User: A methionine on a loop of the single-stranded DNA-binding protein from Xylella fastidiosa sits in the site this nanobody covers. How does the starting design hold it?

Target: MSIVRVKDTVLIERSVNTKMGPQVFREQRASVVMGGAYETVFNLKLGTDPLYFTGDYLIHPDSYGTDDYGNLVLRRIKLISLSSALKEFASKESVSLVSSKVA

Starting nanobody: QVQLQESGGGLVQPGGSLRLSCAASGFILDDYSISWVRQAPEKGLEWVSTIIYNGARTYYKDSVKGRFTVSRDNAKNTLYLQMNSLKPEDAAQYYCARIIEDNVDEDLDEPDLRGQGTQVTVSS

Structure prediction before any mutation:
């Protein structure tokens, strides 16, 4: 399970020259927590979204898509709070386990 | 529904002026960088001007600097292009265009949204 960590709330503006003119994109530094103590740093593309608060996140399912060959790819990465996701899962798992043991 | 609608084109003499409008619906215009682009017959799209999100910066193609001004009215959710001292080479179909970045689609040379355009004709 890939955890995304946000350690600051600094907006990064990236200037790009395109055929449609100069553009400025909004990004935020984040990292994917790898095995052990390793983290891989990347810039999260925000679009019009507000900056994420510091904390640990999961990759929201809406981040995924498929390419022309049917391969699973990440489109624009969106994050969901780890605490919210874990809280929801823990609640459902408790109910499910009780039902199974009664059977 | 997300839309851009251009208007304000017409026929003008060389040295004349026109103001084009680009009305946005379904999204907040100030949250995006928007470009004016134009297309003359048998030519590709040509960049004219860009206004960066929040109106912080404006950019112009060298051949229109000092003659064209891009501006935004956030209350009306509308972008404007004031064109002064028009020349025959300015005659074209004018479009406003929005670009959204994507992690997989790195083709930032294509807009994700544009209108149907408005025609500017310059003739004596």
């Amino acid at each position: 399970m890939s955890i995304v960590r946000v350690k600051d709330t600094v907006l990064i503006e990236r200037s790009v020259n395109t055929k449609m003119g100069p553009q400025v994109f909004r990004e935020q530094r984040a990292s994917v927590v790898m095995g052990g103590a390793y983290e891989t740093v990347f810039n999260l593309k925000l679009g019009t979204d507000p900056l994420y608060f510091t904390g640990d996140y999961l990759i929201h399912p809406d981040s995924y898509g498929t390419d022309d060959y049917g391969n699973l790819v990440l489109r624009r990465i969106k994050l969901i709070s780890l605490s919210s996701a874990l809280k929801e899962f823990a609640s459902k798992e408790s109910v499910s386990l009780v039902s199974s043991k009664v059977a | 529904q997300v839309q851009l609608q251009e208007s304000g084109g017409g026929l003008v003499q060389p040295g004349g002026s026109l103001r084009l409008s680009c009305a946005a619906s379904g999204f907040i215009l100030d949250d995006y960088s928007i470009s004016w682009v134009r297309q003359a017959p048998e030519k590709g799209l040509e960049w004219v001007s860009t206004i960066i999100y929040n109106g912080a910066r404006t950019y112009y193609k060298d051949s229109v600097k000092g003659r064209f001004t891009v501006s935004r009215d956030n209350a009306k959710n509308t972008l404007y292009l004031q064109m002064n001292s028009l020349k025959p080479e300015d005659a074209a179909q004018y479009y406003c265009a929005r670009i959204i970045e994507d992690n997989v689609d790195e083709d930032l040379d294509e807009p994700d949204l544009r209108g149907q355009g408005t025609q500017v004709t310059v003739s004596s």

Advisor: All structures and binding outcomes here are computed, not measured. Numbering runs sequentially along each chain, without an antibody scheme.

Target Met20 rests against the binder's framework residues Val37, Leu45 and Trp47, along with Ile99 and Pro111 of CDR3, the third binding loop. CDR1 and CDR2 meet the stretch through target Val24, while CDR3 also reaches target Phe25 and the basic Arg14, Lys45 and Arg75.

User: What does Ser33Asn in the binder's CDR1 do?

Advisor: Predicted binding is much stronger. Ser33 only grazes target Gln23 and Val24, whereas asparagine lies against Gln23 and hydrogen-bonds to both it and the Val24 backbone. The slightly longer amide seems to reach polar partners that serine cannot. This mutant becomes the best design so far.

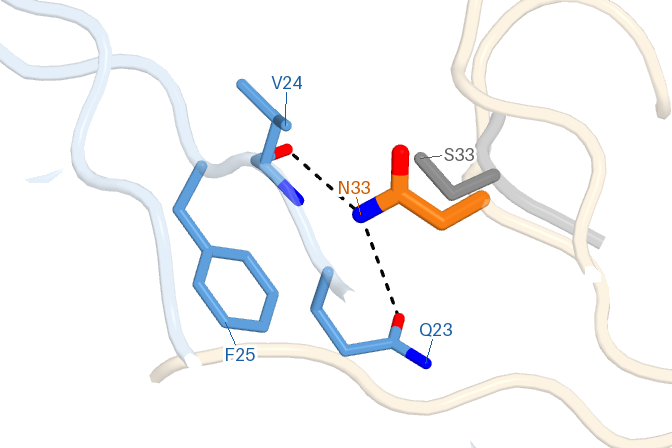
Ser33Asn is shown with the old side chain gray, the new one orange, and target Gln23, Val24 and Phe25 blue. Here and below, any dashes link polar atoms that lie close in one sampled model; the text goes by what most predictions agree on, which may be fewer bonds.

User: What if we add Ser35Ala in CDR1, with Ile99Val and Leu108Asn in CDR3?

Advisor: Predicted binding is about the same, so these are not kept. Ala35 gives up hydrogen bonds to target Gln23 and the Met20 backbone, Val99 still touches both residues, and Asn108 loses leucine's contact with target Val16 and Phe25. New contacts elsewhere, such as binder Asp102 against target Arg76, may compensate.

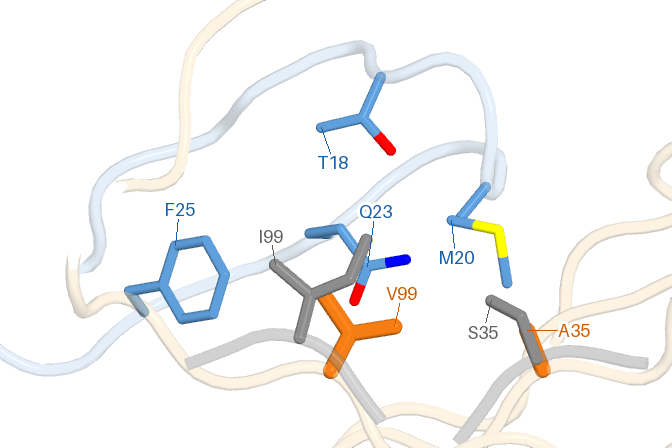
Ile99Val and Ser35Ala appear with target Thr18, Met20, Gln23 and Phe25.

User: How about Ile52Met in CDR2 with Asn103Tyr in CDR3?

Advisor: The pair is expected to hurt and is dropped. Met52 retains contact with target Gln23 and Val24 and adds Pro22. Tyr103 leans on target Arg75 but loses asparagine's hydrogen bonds to Lys45 and the Arg75 backbone. That loss is a plausible cause, though neither replacement is tested alone.

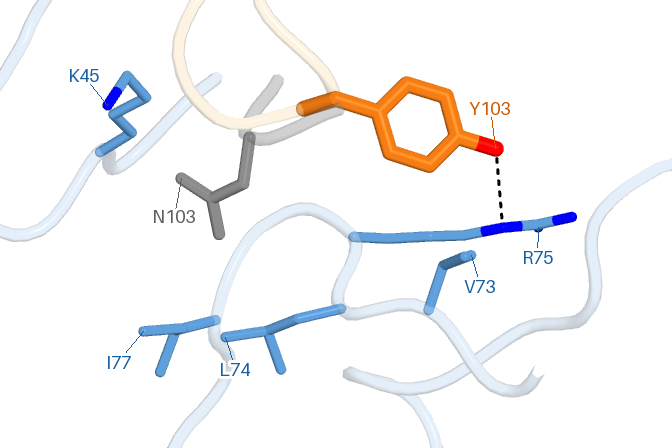
Asn103Tyr is drawn with target Lys45, Val73 and Arg75.

User: And Asn33Trp, Tyr59Asn in CDR2, and Leu108Tyr?

Advisor: By the model, this mutant is far less likely to bind. It has no reliable pose, so its contacts are unknown. It removes the Asn33 amide, the Tyr59 ring that meets target Pro22, and the leucine beside target Val16 and Phe25. Any of these could matter.

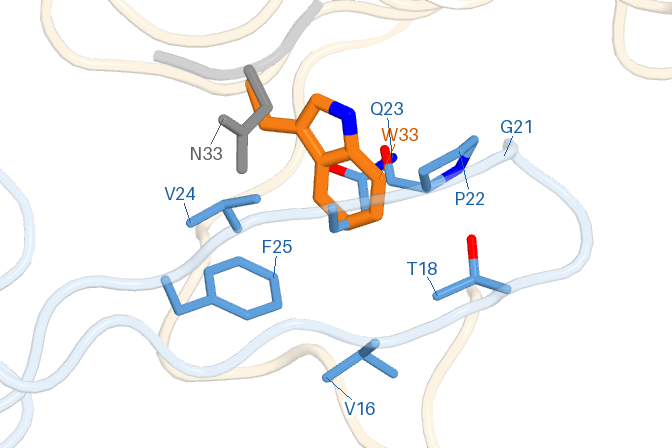
Asn33Trp is laid onto the earlier design's pose, near target Gln23, Val24 and Phe25.

User: What about Asn33Arg alone?

Advisor: It is computed to be strongly unfavorable. Arginine still hydrogen-bonds to target Gln23 and the Val24 backbone, and it touches Phe25. However, binder Ser35 and Ile52 both lose their hold on Gln23. Hydrogen bonding at position 33 is apparently not enough if a long, charged side chain unsettles its neighbors.

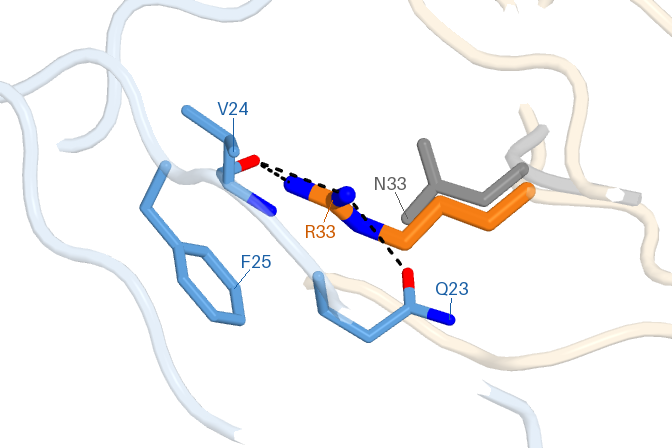
Asn33Arg appears with target Gln23, Val24 and Phe25, the old binder laid onto the new pose.

User: Does Val104Gln in CDR3 change anything?

Advisor: It is computed to be roughly neutral, and valine stays. Valine touches target Val73 and Arg75, while glutamine keeps only Arg75, suggesting that the hydrophobic contact with Val73 contributes little.

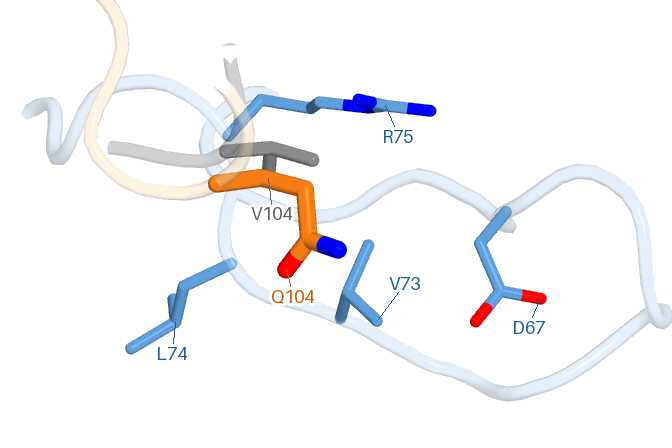
Val104Gln is shown with target Asp67, Val73, Leu74 and Arg75.

User: What happens with Ser35Ile, Thr50Trp in CDR2, and Leu108Tyr?

Advisor: Predicted binding is much weaker, and no dependable pose emerges. In the best design so far, Ser35 bonds to target Met20 and Gln23, Thr50 meets Pro22, and Leu108 meets Val16 and Phe25. Larger side chains may crowd the target's methionine loop, but the blame cannot be divided.

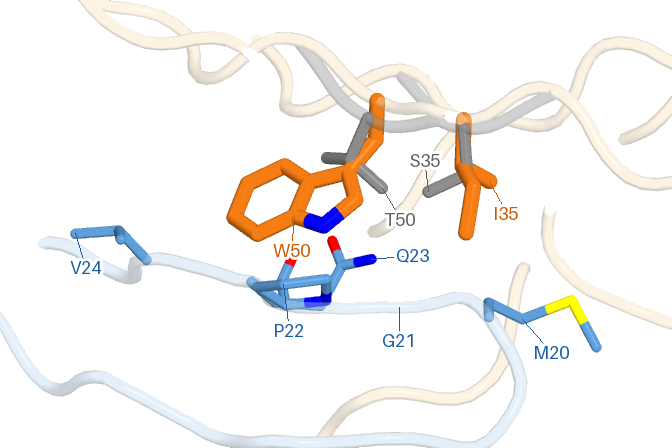
Thr50Trp and Ser35Ile are laid onto the earlier design's pose beside target Met20 through Val24.

User: How do Ile100Ser and Glu101Leu in CDR3 fare?

Advisor: The mutant is about as likely to bind, by the model, and is not adopted. Either residue at position 100 only brushes target Phe25. Leu101 loses the salt bridge to target Arg14 and rests on Phe25 and Gly47. It also removes a negative charge near target Glu27, which may offset the loss.

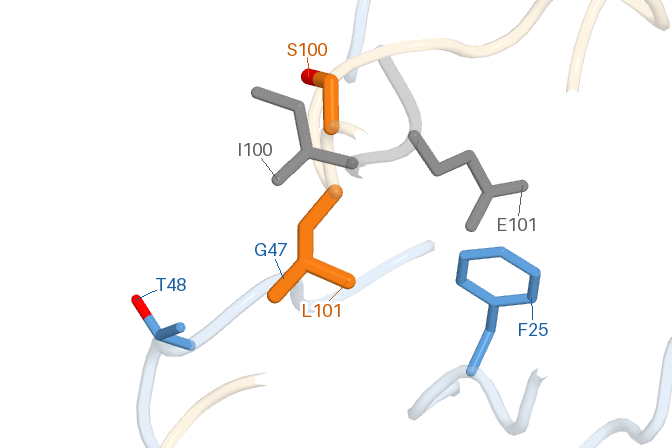
Glu101Leu and Ile100Ser appear with target Phe25, Gly47 and Thr48, the old binder laid onto the new pose.

User: And Tyr53Val in CDR2 with Leu108Glu?

Advisor: Together they are computed to be unfavorable. Val53 touches target Arg26 and Gly47 but lacks tyrosine's hydrogen bond to Glu13. Glu108 leaves the hydrophobic target residues Val16 and Phe25 and scarcely reaches Thr18. The pose also shifts and binder Glu101 loses its salt bridge, so the cost may be spread across the interface.

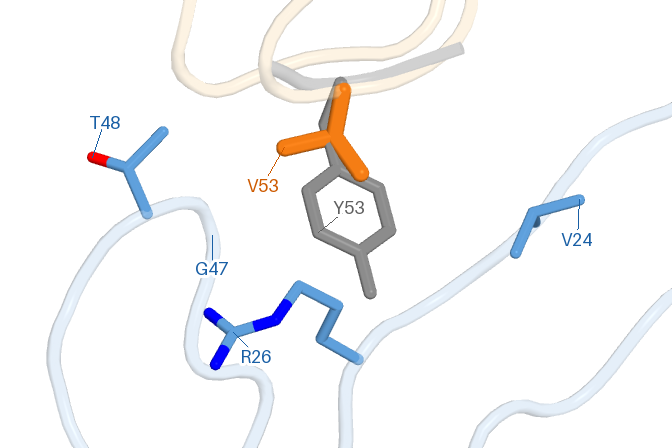
Tyr53Val is drawn with target Val24, Arg26 and Gly47, the old binder laid onto the new pose.

User: What of Ser35Met, Glu101Arg and Asn103Ile?

Advisor: They are expected to hurt badly. With no trustworthy pose, only the old contacts offer clues. The hydrogen-bonding side chains of Ser35 and Asn103 disappear, and Arg101 would bring positive charge toward target Arg14 and Lys45, where repulsion is plausible.

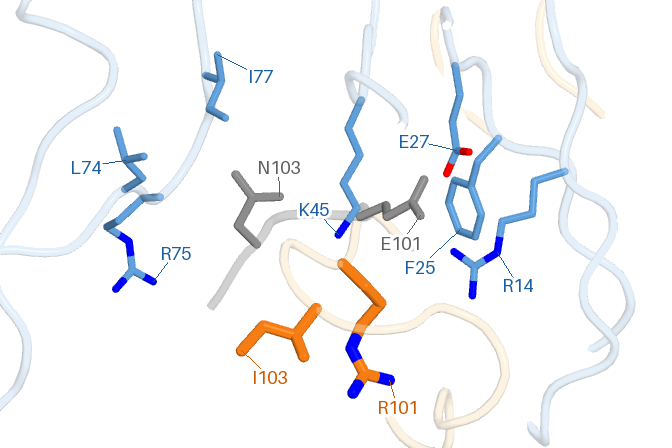
Glu101Arg and Asn103Ile are laid onto the earlier design's pose near target Arg14, Glu27, Lys45 and Arg75.

User: What does Asn33Leu do by itself?

Advisor: Predicted binding is far weaker, and the binder cannot be placed reliably. Leucine is close to asparagine in size, but its side chain cannot hydrogen-bond to target Gln23 or Val24. Taken with serine and arginine, this suggests that the position needs both polarity and a suitable length.

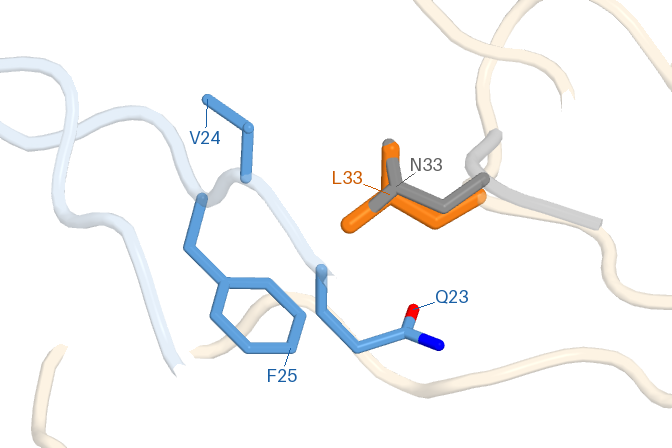
Asn33Leu is laid onto the earlier design's pose beside target Gln23, Val24 and Phe25.

User: How about Asp102Ile and Asp109Pro in CDR3?

Advisor: Predicted binding hardly moves, and neither is kept. Position 102 loses its backbone hydrogen bond to target Lys45. Pro109 trades aspartate's contact with target Lys19 for Val16, Thr18 and Phe25, while binder Leu108 lets go of Val16 and Phe25. One residue seems simply to take over another's patch.

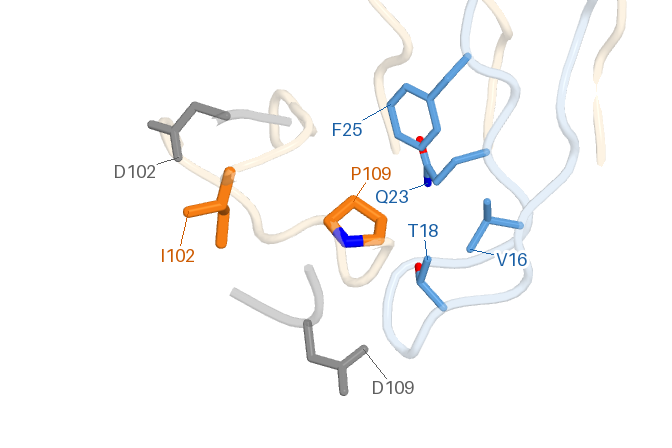
Asp109Pro and Asp102Ile appear with target Val16, Thr18 and Phe25, the old binder laid onto the new pose.

User: And Ile99Phe?

Advisor: It is expected to make little difference, so isoleucine remains. Phenylalanine sits against target Met20 and Gln23, as isoleucine and valine do. The position appears to accept hydrophobic side chains of several sizes.

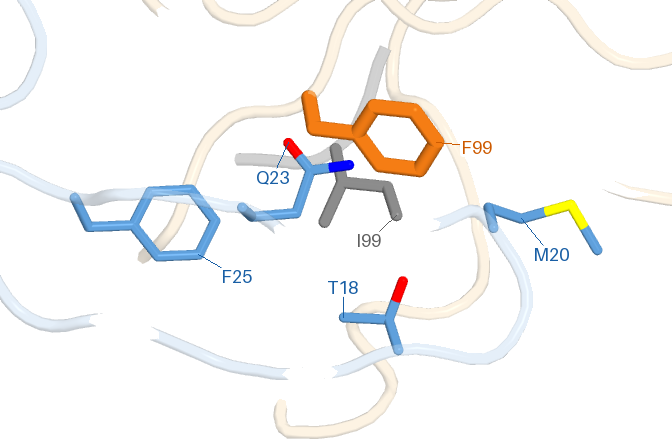
Ile99Phe is shown with target Thr18, Met20, Gln23 and Phe25.

User: What about Asn54Gly in CDR2 with Asp102Glu?

Advisor: The pair is computed to be favorable, and this mutant becomes the best design so far. Asp102 meets target Lys45 through its backbone, whereas Glu102 lies against Lys45 and forms a salt bridge with target Arg76. The extra methylene probably supplies the reach. Position 54 has no stable target contact either way, but glycine could contribute by reshaping CDR2, where Tyr53 trades target Glu13 and Val24 for Thr48.

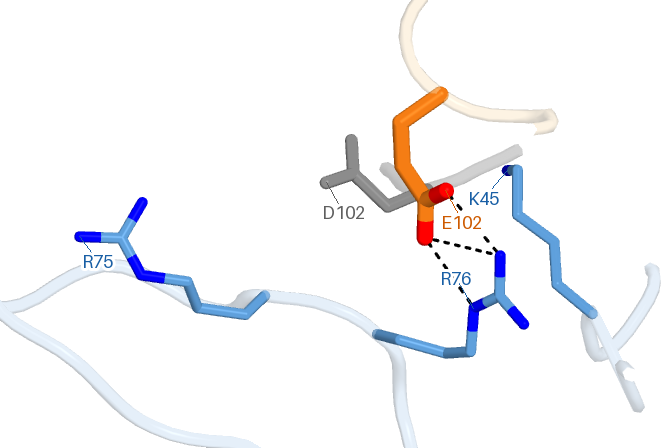
Asp102Glu is drawn with target Lys45, Arg75 and Arg76.

User: From there, what do Ile52Leu and Glu101Ile do?

Advisor: By the model, the mutant is much less likely to bind, and its pose is uncertain. It changes the shape of the side chain against target Gln23 and Val24 and removes the acid paired with target Arg14. Since an earlier mutant tolerates Glu101Leu, the lost charge is not a sure explanation.

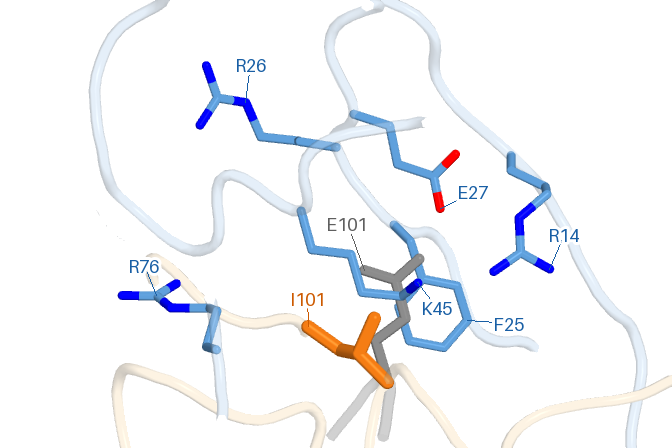
Glu101Ile appears with target Arg14, Phe25, Glu27 and Lys45.

User: And Asp30Gly in CDR1, Ala56Ser in CDR2, and Leu108Gly?

Advisor: These are expected to help, and all are carried into the best design so far. None of the old residues holds the target steadily, including Leu108 by this stage. Gly30 just brushes target Thr48, Gly108 grazes Thr18 and Lys19, and Ser56 makes no lasting contact. The contacts do not explain the gain.

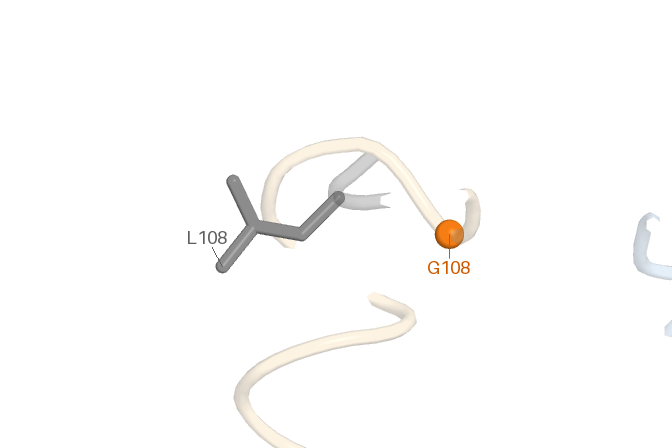
Leu108Gly is shown with no target residue close enough to be drawn.

User: What happens with Arg57Ser in CDR2, Ile99Val and Pro111Ser?

Advisor: Predicted binding stays about level, so they are set aside. Ser57 loses arginine's salt bridge to target Glu13, Ser111 keeps little of proline's contact with target Met20, and Val99 preserves isoleucine's contacts. Neither loss seems decisive in this combination.

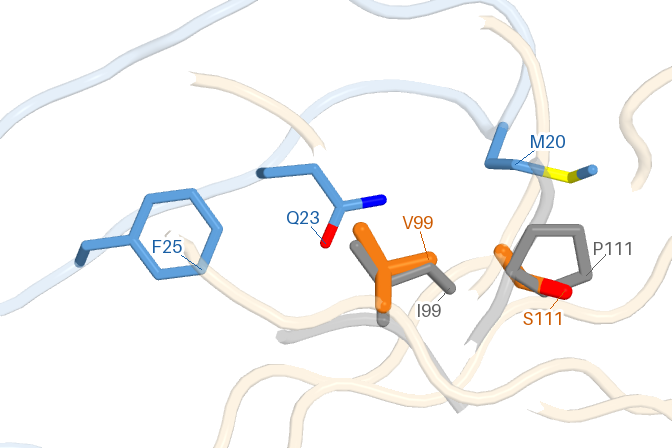
Ile99Val and Pro111Ser are drawn with target Met20, Gln23 and Phe25.

User: How does Ile100Met fare?

Advisor: It is computed to be about neutral and is not kept. Isoleucine only skims target Phe25, and methionine skims both Phe25 and Arg76. As with serine here, the side chain seems too peripheral to matter much.

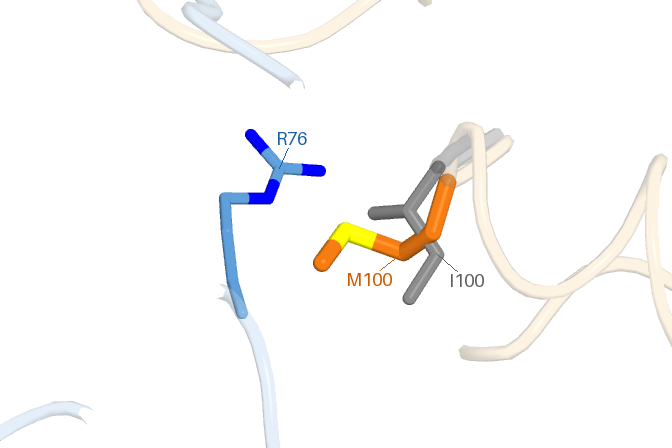
Ile100Met is shown with target Arg76.

User: What about Gly30Asn and Asp31Pro in CDR1, with Glu101Leu?

Advisor: Predicted binding is much weaker. Asn30 has no steady partner, and Pro31 still touches target Thr48 but loses aspartate's hydrogen bond to it. Leu101 keeps target Phe25 and Lys45 without the Arg14 salt bridge, and binder Tyr53 loses its bond to the target's Arg26 backbone. Given the earlier tolerance of Glu101Leu, the CDR1 replacements are reasonable suspects, although the surrounding design has changed too.

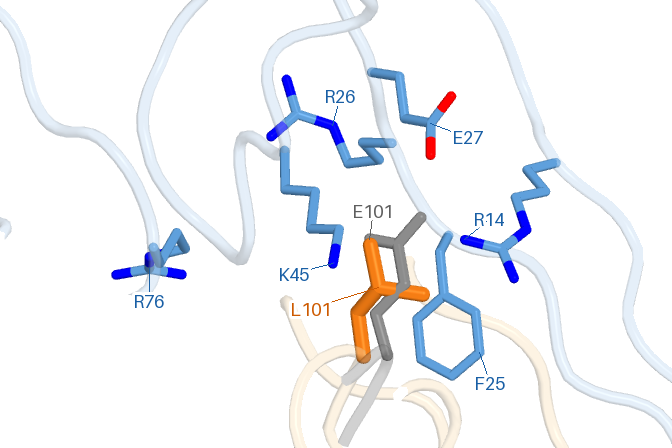
Glu101Leu appears with target Arg14, Phe25, Glu27 and Lys45.

User: Which design ranks best overall?

Advisor: It is the mutant carrying Asp30Gly, Ser33Asn, Asn54Gly, Ala56Ser, Asp102Glu and Leu108Gly. Its predicted binding is far stronger than the starting design's, and its interface is modelled with confidence.

Sequence: QVQLQESGGGLVQPGGSLRLSCAASGFILGDYNISWVRQAPEKGLEWVSTIIYGGSRTYYKDSVKGRFTVSRDNAKNTLYLQMNSLKPEDAAQYYCARIIEENVDEDGDEPDLRGQGTQVTVSS

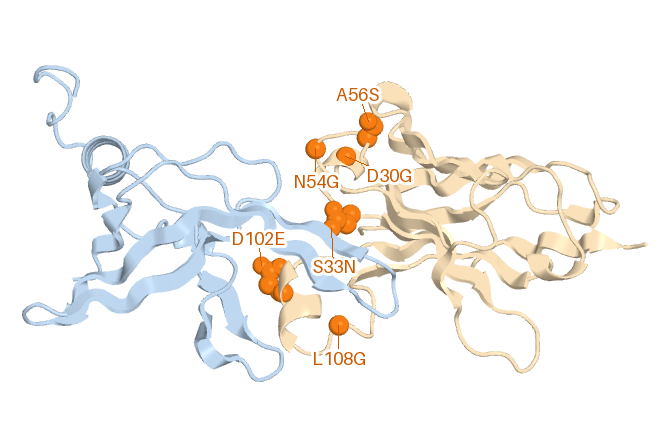
The whole final complex shows the target in pale blue and the binder in pale orange, with side chains that differ from the start as orange spheres.

User: So what does this target want from a binder?

Advisor: The predictions favor a hydrophobic cradle for target Met20 beside well-fitted hydrogen bonds to Gln23 and the Val24 backbone. Binder Leu45, Trp47, Ile99 and Pro111 form the cradle, with some freedom at 99 and 111, while the small Ser35 and Thr50 bond to the Met20 backbone. The clearest preference is asparagine at binder position 33, where serine, leucine and arginine all rank far lower.

Along the target strand, the favored design keeps hydrophobic Ile52 and aromatic Tyr53 and Tyr59, and nearby its Asp31 hydrogen-bonds to target Thr48. Its CDR3 offers acids to the target's basic residues: Glu101 to Arg14, Glu102 to Arg76, Asp105 to Arg14 and Lys45, and Asp109 to Lys19. None of these is tested alone, and not every salt bridge appears necessary.

On the evidence of combined replacements, the predictions argue against bulk at binder positions 35 and 50, positive charge at 101, and proline at 31.